# Side-chain swaps in a minibinder for a UpxY antiterminator

The target is a UpxY family transcription antiterminator from Calditrichota, possibly a single domain of the full protein.

Target sequence: MEKWYVLYTRPRHEKKVRDGLIEKNIEVFLPLLTKTLVYKNRKKKSEVPLFNSYLFARFDYKNRFTILETHGVIKLVNFKGVPGVVPEWQIESLRKMLENPESLMLESYFKQGDLVEVVQGPFKGMRGTVVNRKGETRLLITIDGIMQTVSVEIDADNVEAVKQEMPA

Starting minibinder: QKIKFSVDNIAELSSAQQELYNFMNVAKEFGLLDKLKLPKDFELKGGGKDDEEMEKLFEGLMPQMEEIFDEMQKQQ

Predicted structure:
């Protein structure tokens, strides 16, 4: 059964690893942000990883050595002693955050609160937890394997609680 | 060597600092962090260093990091 795993790569090899895995017919997700860089009197847009040295790949665990043999892959990331599995809803929510990234923030690990779903507005269909910080309401996704949290600003009126278990 | 690399807020780190932070945590997991020789007063913290200075440090560490990556791959 195929699941989403987290890969740690050599620094600045994220795109090479993505391309190498695609050549092996492995589904991959490298979350990228477009940043405007100012370099010697010019502006240049660049796509940089949201999570430096990490990306996600979907495969059956028994085939992990094909992934590990790919140039630039260092390890399959563990969480609490076992390979860290990223739920499908987190992958989908990250994709939606990247479609509307204006308020997106990378944050230190934070894992509190009950799961909610956004039911209206630009982030409709996203899931995560909600916190209030600096006068803003934010929707958070925490990726346990990399010990990092990503957030976007939302309207608190646009969320509803989610049932305890989510579909696989 | 004494290494303080616990970070209160990763979002305040530059890209090079984040790369080094991630590397050091993985190297610690492999038991290889002691092979990385950092400046005596080195500390990862947000808000203190510009990207150019940190980029130069990161580039200077790359040969050590490459040796450690090779060792990590042998353990797999």
């Amino acid at each position: 059964m195929e699941k989403w795993y987290v890969l740690y790569t050599r620094p600045r090899h994220e795109k090479k690893v993505r391309d190498g895995l695609i050549e092996k017919n492995i589904e991959v997700f490298l979350p990228l942000l477009t940043k405007t860089l100012v370099y010697k009197n010019r502006k240049k847009k660049s796509e940089v990883p949201l999570f430096n040295s990490y990306l996600f790949a979907r495969f059956d665990y028994k085939n992990r050595f094909t992934i590990l043999e790919t140039h630039g892959v260092i390890k399959l990331v563990n969480f609490k002693g076992v390979p860290g599995v990223v739920p499908e809803w987190q992958i989908e929510s990250l994709r939606k955050m990247l479609e509307n990234p204006e308020s997106l923030m990378l944050e230190s690990y934070f894992k509190q609160g009950d799961l909610v779903e956004v039911v209206q507005g630009p982030f409709k269909g996203m899931r995560g937890t909600v916190v209030n910080r600096k006068g803003e309401t934010r929707l958070l996704i925490t990726i346990d394997g990399i010990m990092q949290t990503v957030s976007v600003e939302i309207d608190a009126d646009n969320v509803e609680a989610v049932k305890q278990e989510m579909p696989a | 060597q004494k290494i303080k690399f616990s970070v209160d807020n990763i979002a305040e780190l530059s890209s090079a600092q984040q790369e080094l932070y991630n590397f050091m945590n993985v190297a610690k997991e492999f038991g290889l962090l002691d092979k990385l020789k950092l400046p005596k007063d080195f500390e990862l913290k947000g808000g203190g260093k510009d990207d150019e200075e940190m980029e130069k440090l990161f580039e200077g560490l790359m040969p050590q990091m490459e040796e450690i990556f090779d060792e990590m791959q042998k353990q797999q």

Every structure here is modelled, and every verdict on binding is a prediction from the modelled interface rather than a measurement.

1. Glu19, in the binder's first helix, forms a salt bridge with target Arg12 and rests against both that residue and target Asn52. What does E19R do? The variant scores far below the starting sequence, which remains the working design. No reliable bound arrangement emerges, so there are no new contacts to inspect. The likely cause is charge reversal: the swap removes a partner for Arg12 and puts a second positive charge beside it.

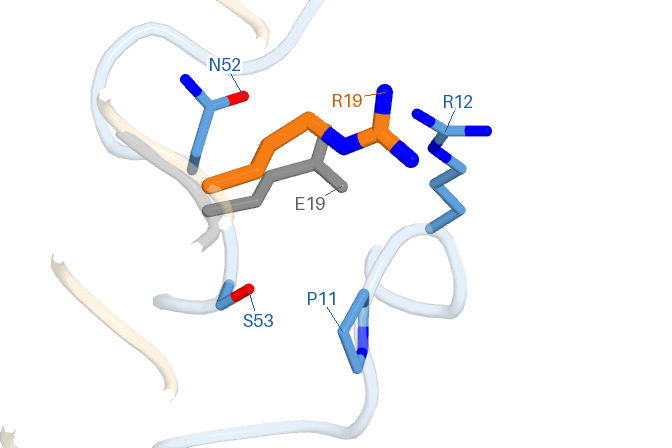
E19R is overlaid on the earlier design's pose near target Pro11, Arg12, Asn52 and Ser53, with the old side chain gray, the new one orange and target residues blue. Here and below, any dashes link polar atoms that lie close in one sampled model; the text goes by what most predictions agree on, which may be fewer bonds.

2. Gln76, the binder's C-terminal residue, hydrogen bonds to the backbone of target Ile74. How does Q76R compare? It scores about level with the working design and is not kept. Arginine hydrogen bonds to the backbones of target Leu68, Val73 and Ile74 and also lies against Leu68. These extra contacts may count for little because a chain end is usually mobile and exposed to water.

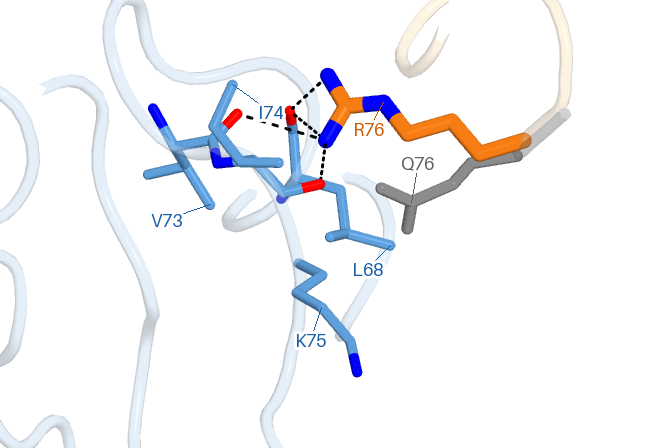
Q76R is shown with target Leu68, Val73, Ile74 and Lys75.

3. In the binder's second helix, Glu66 makes a salt bridge with target Arg10. What follows from E66Y? The variant scores below the working design. Tyrosine leans on target Arg10 and His13 and hydrogen bonds to the backbone of Pro11. Elsewhere, binder Met62 meets Pro11, while binder Gln18 loses its hydrogen bond to target Asn52. The ring's new contacts apparently do not repay the lost charge pair and the disturbance around it.

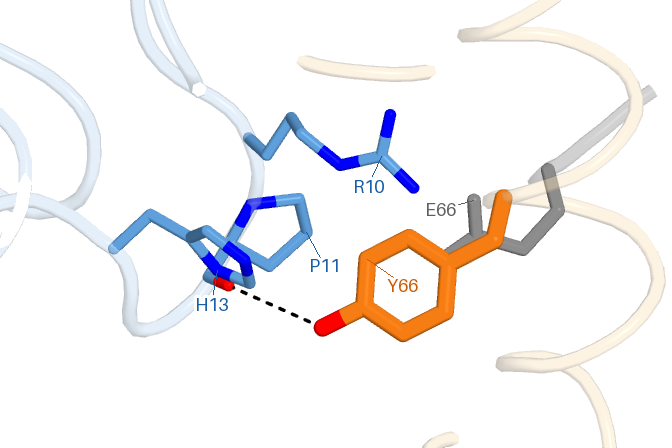
E66Y is shown with target Arg10, Pro11 and His13.

4. In the first helix, binder Ser15 grazes target Asn52 and Gln18 hydrogen bonds to it; in the second, Glu59 pairs with target Arg12. How does S15T/Q18N/E59D fare? It also scores below the working design. Thr15 still only brushes Asn52, and Asn18 has no lasting target contact. Asp59 keeps its salt bridge, but binder Glu55 loses its own to Arg12. Shorter reach at 18 and 59 may be responsible, though the three swaps cannot be judged separately.

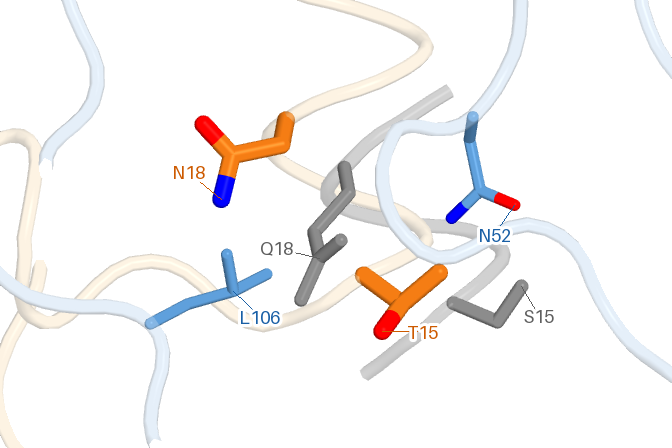
Q18N and S15T are shown with target Asn52 and Leu106.

5. Ile10, in the loop before the binder's first helix, sits against target Gln148. Binder Ser15 skims target Asn52, and Glu66 pairs with target Arg10. Where does I10L/S15D/E66Q land? It scores below the working design. Leu10 makes only glancing contact with target Ser108, as does Gln66 with Arg10, while Asp15 gains a salt bridge to target Lys35. Binder Glu19 loses its bridge to target Arg12, hydrogen bonds to target Ser53 and comes near the like charge of target Glu14. Weaker pairing with both arginines plausibly outweighs the new bridge, but no single swap can be blamed.

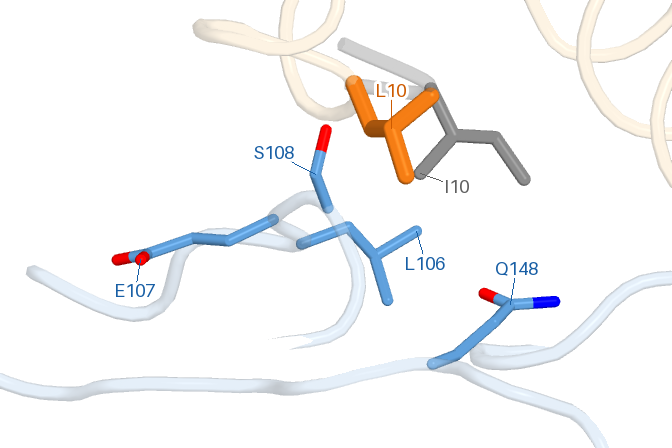
I10L is shown with target Leu106, Glu107, Ser108 and Gln148.

6. Ala11, in the same binder loop, rests on target Glu107. What is the effect of A11P? The variant scores below the working design. The binder shifts, and Pro11 makes a backbone hydrogen bond to target Ser108. Other contacts form, including hydrogen bonds from binder Glu19 to target Asn52 and from binder Asn22 to target Tyr54. However, binder Ile10 leaves target Gln148, and binder Gln18 and Asn22 lose their bonds to Asn52. Proline restricts the backbone and has no amide hydrogen, which may suit this loop poorly.

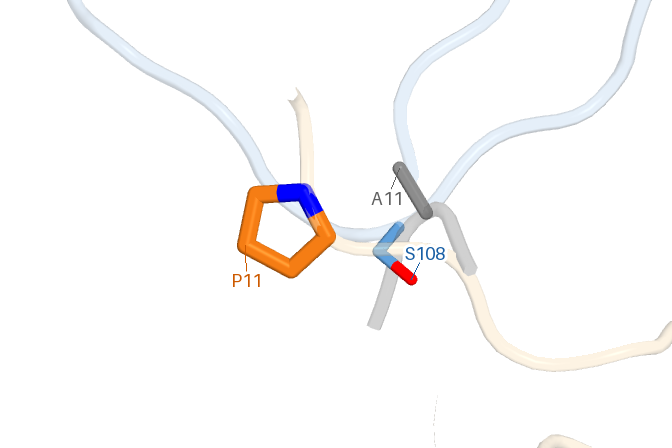
A11P is shown by target Ser108, with the old binder overlaid on the new pose.

7. Val26, in the binder's first helix, nestles against Tyr8 and Lys75, both on target strands. What happens with V26L? The variant scores far below the working design, and the model cannot place it on the target with confidence. Leucine is also hydrophobic, but it extends farther from the helix. The space here is probably too tight for it, so the added bulk would hold the helix off the surface.

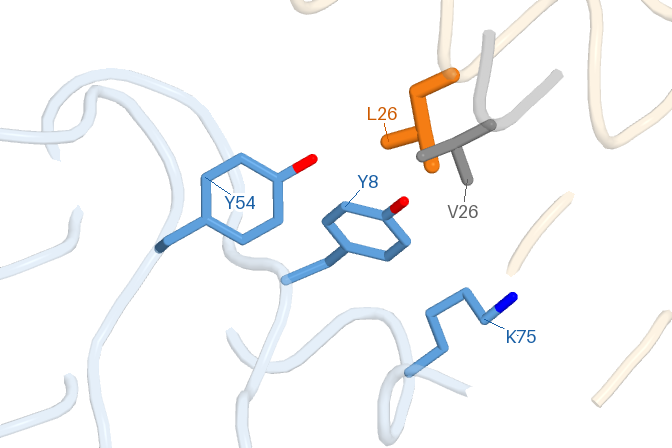
V26L is shown with target Tyr8, Tyr54 and Lys75.

8. Met65, in the binder's second helix, has only a fleeting contact with target Pro11. Does M65V matter? It does, scoring below the working design. Valine makes no persistent target contact; binder Phe30 gains one with target Ile74, and binder Gln18 loses its bond to target Asn52. These small changes do not clearly explain the result. Valine is a poorer helix former than methionine and might alter how the binder's helices fit together.

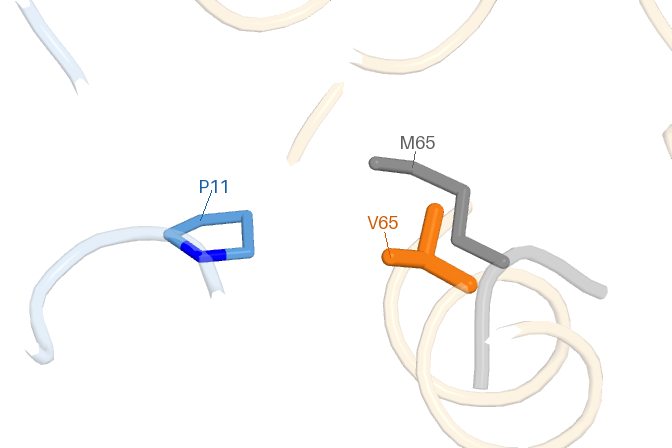
M65V is shown with target Pro11.

9. The binder's terminal Gln76 still hydrogen bonds to the backbone of target Ile74. How does Q76I perform? This variant scores below the working design. Isoleucine only brushes target Leu68 and Ile74, and its side chain cannot hydrogen bond. Since arginine scored level here, the position seems to prefer a side chain that can donate a hydrogen bond to the target's backbone.

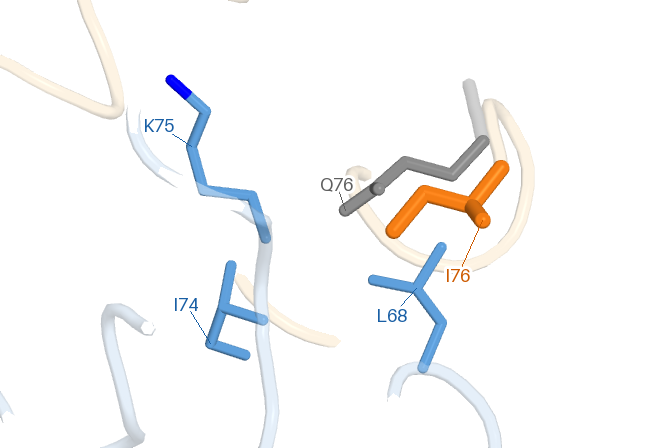
Q76I is shown with target Leu68, Ile74 and Lys75.

10. Binder Ile10 contacts target Gln148, Asn22 in the first helix bonds to the backbone of target Asn52 and lies on Tyr54, and Val26 meets target Tyr8 and Lys75. What comes of I10P/N22M/V26A? The combination scores below the working design. In a shifted pose, Pro10 touches target Met147, Met22 lies on Tyr8 and Tyr54, and Ala26 keeps only Tyr8. Binder Phe30 reaches target Ile74, but binder Gln18 and Glu19 lose their contacts with Asn52, and Glu55 its bridge to target Arg12. Losing the hold on Asn52 is a plausible cause, though the swaps' separate effects are unknown.

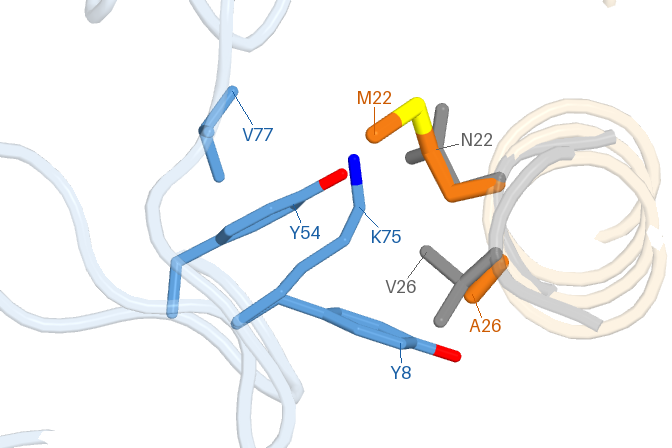
N22M and V26A are shown with target Tyr8, Tyr54, Lys75 and Val77, the old binder overlaid on the new pose.

11. Binder Glu19 pairs with target Arg12 and rests against target Asn52. What does E19D do? The variant scores above the working design and takes its place. Aspartate keeps the salt bridge, hydrogen bonds to Asn52 and touches target Pro11, despite lying near the negative target Glu14. Binder Ser15 gains a backbone bond to Asn52, Gln18 trades its bond there for packing, and Ile10 reaches target Leu106, although Asp70 loses its bridge to target Arg10. The shorter acid probably lets the helix settle more closely around Asn52 while preserving the charge.

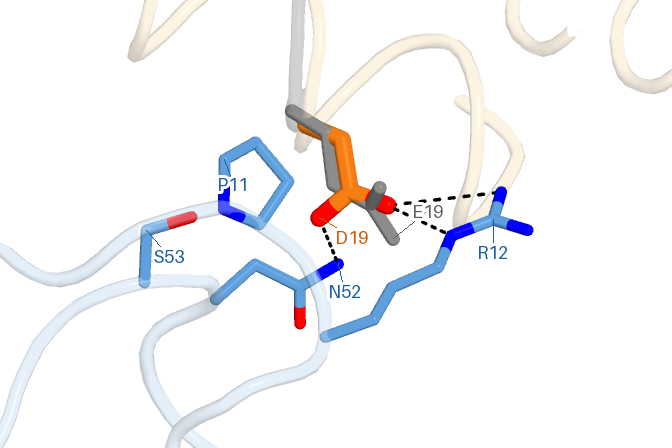
E19D is shown with target Pro11, Arg12, Asn52 and Ser53.

12. Binder Asn22 now bonds to target Gln148 as well as the Asn52 backbone, and lies on Tyr54. Phe30, in the same helix, rests on target Lys75, and Gln76 bonds to the backbone of target Ile74. How does N22H/F30L/Q76H compare? It scores roughly even with the working design, which stays. His22 packs against Asn52 and Tyr54 without the hydrogen bonds, Leu30 still meets Lys75, and His76 keeps the backbone bond while adding contact with Lys75. Binder Met72 and Gln73 also reach Ile74. Added packing may offset the lost bonds, so the individual swaps need not be neutral.

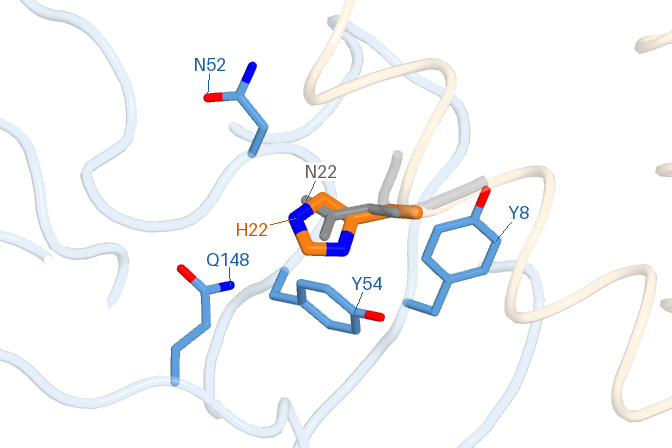
N22H is shown with target Tyr8, Asn52, Tyr54 and Gln148.

13. Binder Ala11 now rests on target Leu106, Lys49 sits in a loop with no regular target contact, and Phe69 in the second helix covers target Tyr8, Arg10, Pro11 and Ile74. Where does A11G/K49M/F69M land? It scores above the working design, and all three swaps are carried forward. Gly11 forms a backbone-to-backbone hydrogen bond with Leu106, Met49 stays clear of the target, and Met69 keeps the old contacts except Tyr8. Arg10 gains a salt bridge from binder Asp70 and a hydrogen bond from Gln73 while losing Glu66, and binder Met72 meets Ile74. Glycine may let the loop approach the target strand, and flexible methionine may seat the helix better, but no swap can be credited alone.

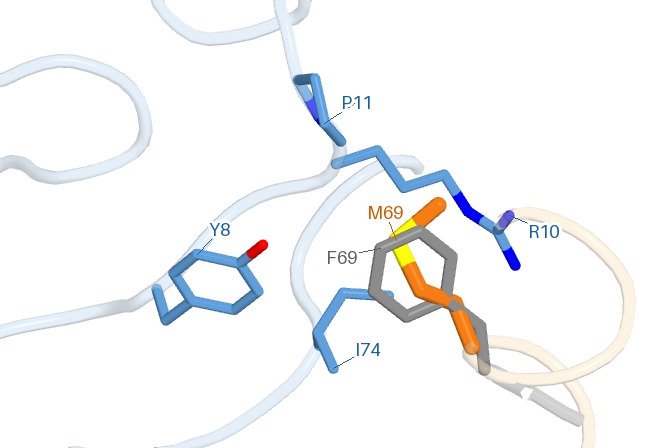
F69M is shown with target Tyr8, Arg10, Pro11 and Ile74.

14. Binder Asp19 pairs with target Arg12 and bonds to Asn52, but lies near the like charge of target Glu14. What follows from D19N? The variant scores far below the working design. The binder adopts a different pose, with Asn19 bonded to the Asn52 backbone and no longer bridged to Arg12. Asparagine is nearly the same size as aspartate, so the negative charge appears to be worth much more than any relief from Glu14.

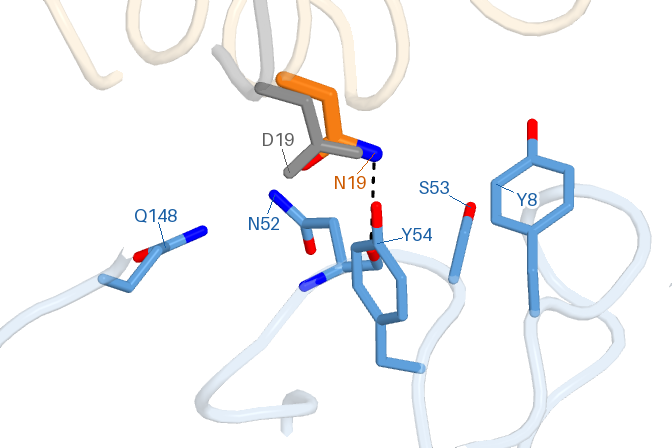
D19N is shown with target Tyr8, Asn52, Ser53, Tyr54 and Gln148, the old binder overlaid on the new pose.

15. Asn9, in the binder's N-terminal loop, makes a backbone hydrogen bond to target Ser108. What does N9H change? The variant scores about the same as the working design and is not adopted. Histidine only grazes Ser108. The lost bond may be dispensable because binder Asp8 and Ile10 also bond to Ser108 in the working design.

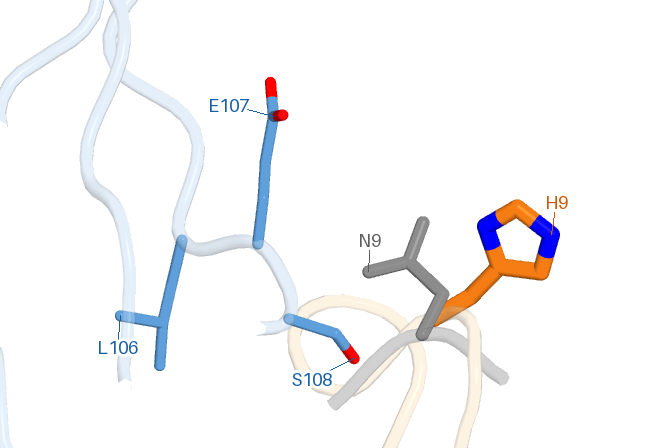
N9H is shown with target Leu106, Glu107 and Ser108.

The best design overall carries A11G/E19D/K49M/F69M. It scores far above the starting minibinder, and its interface is predicted with confidence.

Final sequence: QKIKFSVDNIGELSSAQQDLYNFMNVAKEFGLLDKLKLPKDFELKGGGMDDEEMEKLFEGLMPQMEEIMDEMQKQQ

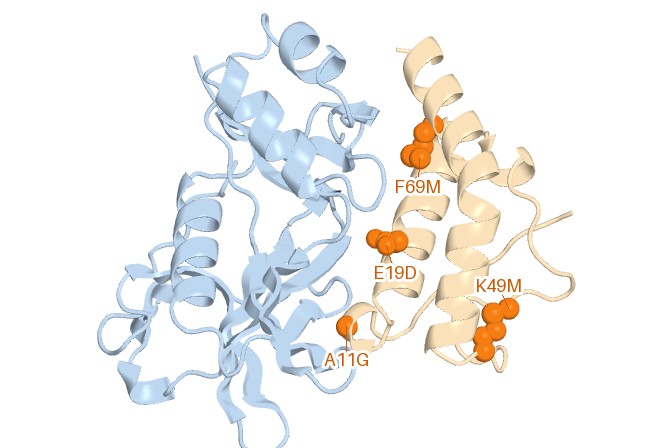
The final complex is shown with the target pale blue, the binder pale orange and the side chains that differ from the start as orange spheres.

For this target, the predictions most clearly favor a negative charge at binder position 19, preferably aspartate, which engages target Arg12 and Asn52 together. Binder Ser15, Gln18 and Asn22 also surround Asn52, while Glu55 and Phe58 meet Arg12. Position 26 appears to need a compact hydrophobic residue such as valine against target Tyr8, with binder Glu29 and Phe30 addressing target Lys75.

On the second helix, the best model places methionines at 69 and 72 against target Ile74, and the polar Asp70 and Gln73 at target Arg10. Binder residues 8 to 11 follow target Leu106 to Ser108 through backbone hydrogen bonds, with Ile10 supplying packing. Gly11 and Met69 are supported only as a set with Met49. Position 9 accepts histidine, and position 76 tolerates polar hydrogen-bond donors.

The predictions argue most strongly against arginine or asparagine at 19 and leucine at 26. They also disfavor proline at 11, valine at 65, tyrosine at 66 and isoleucine at 76.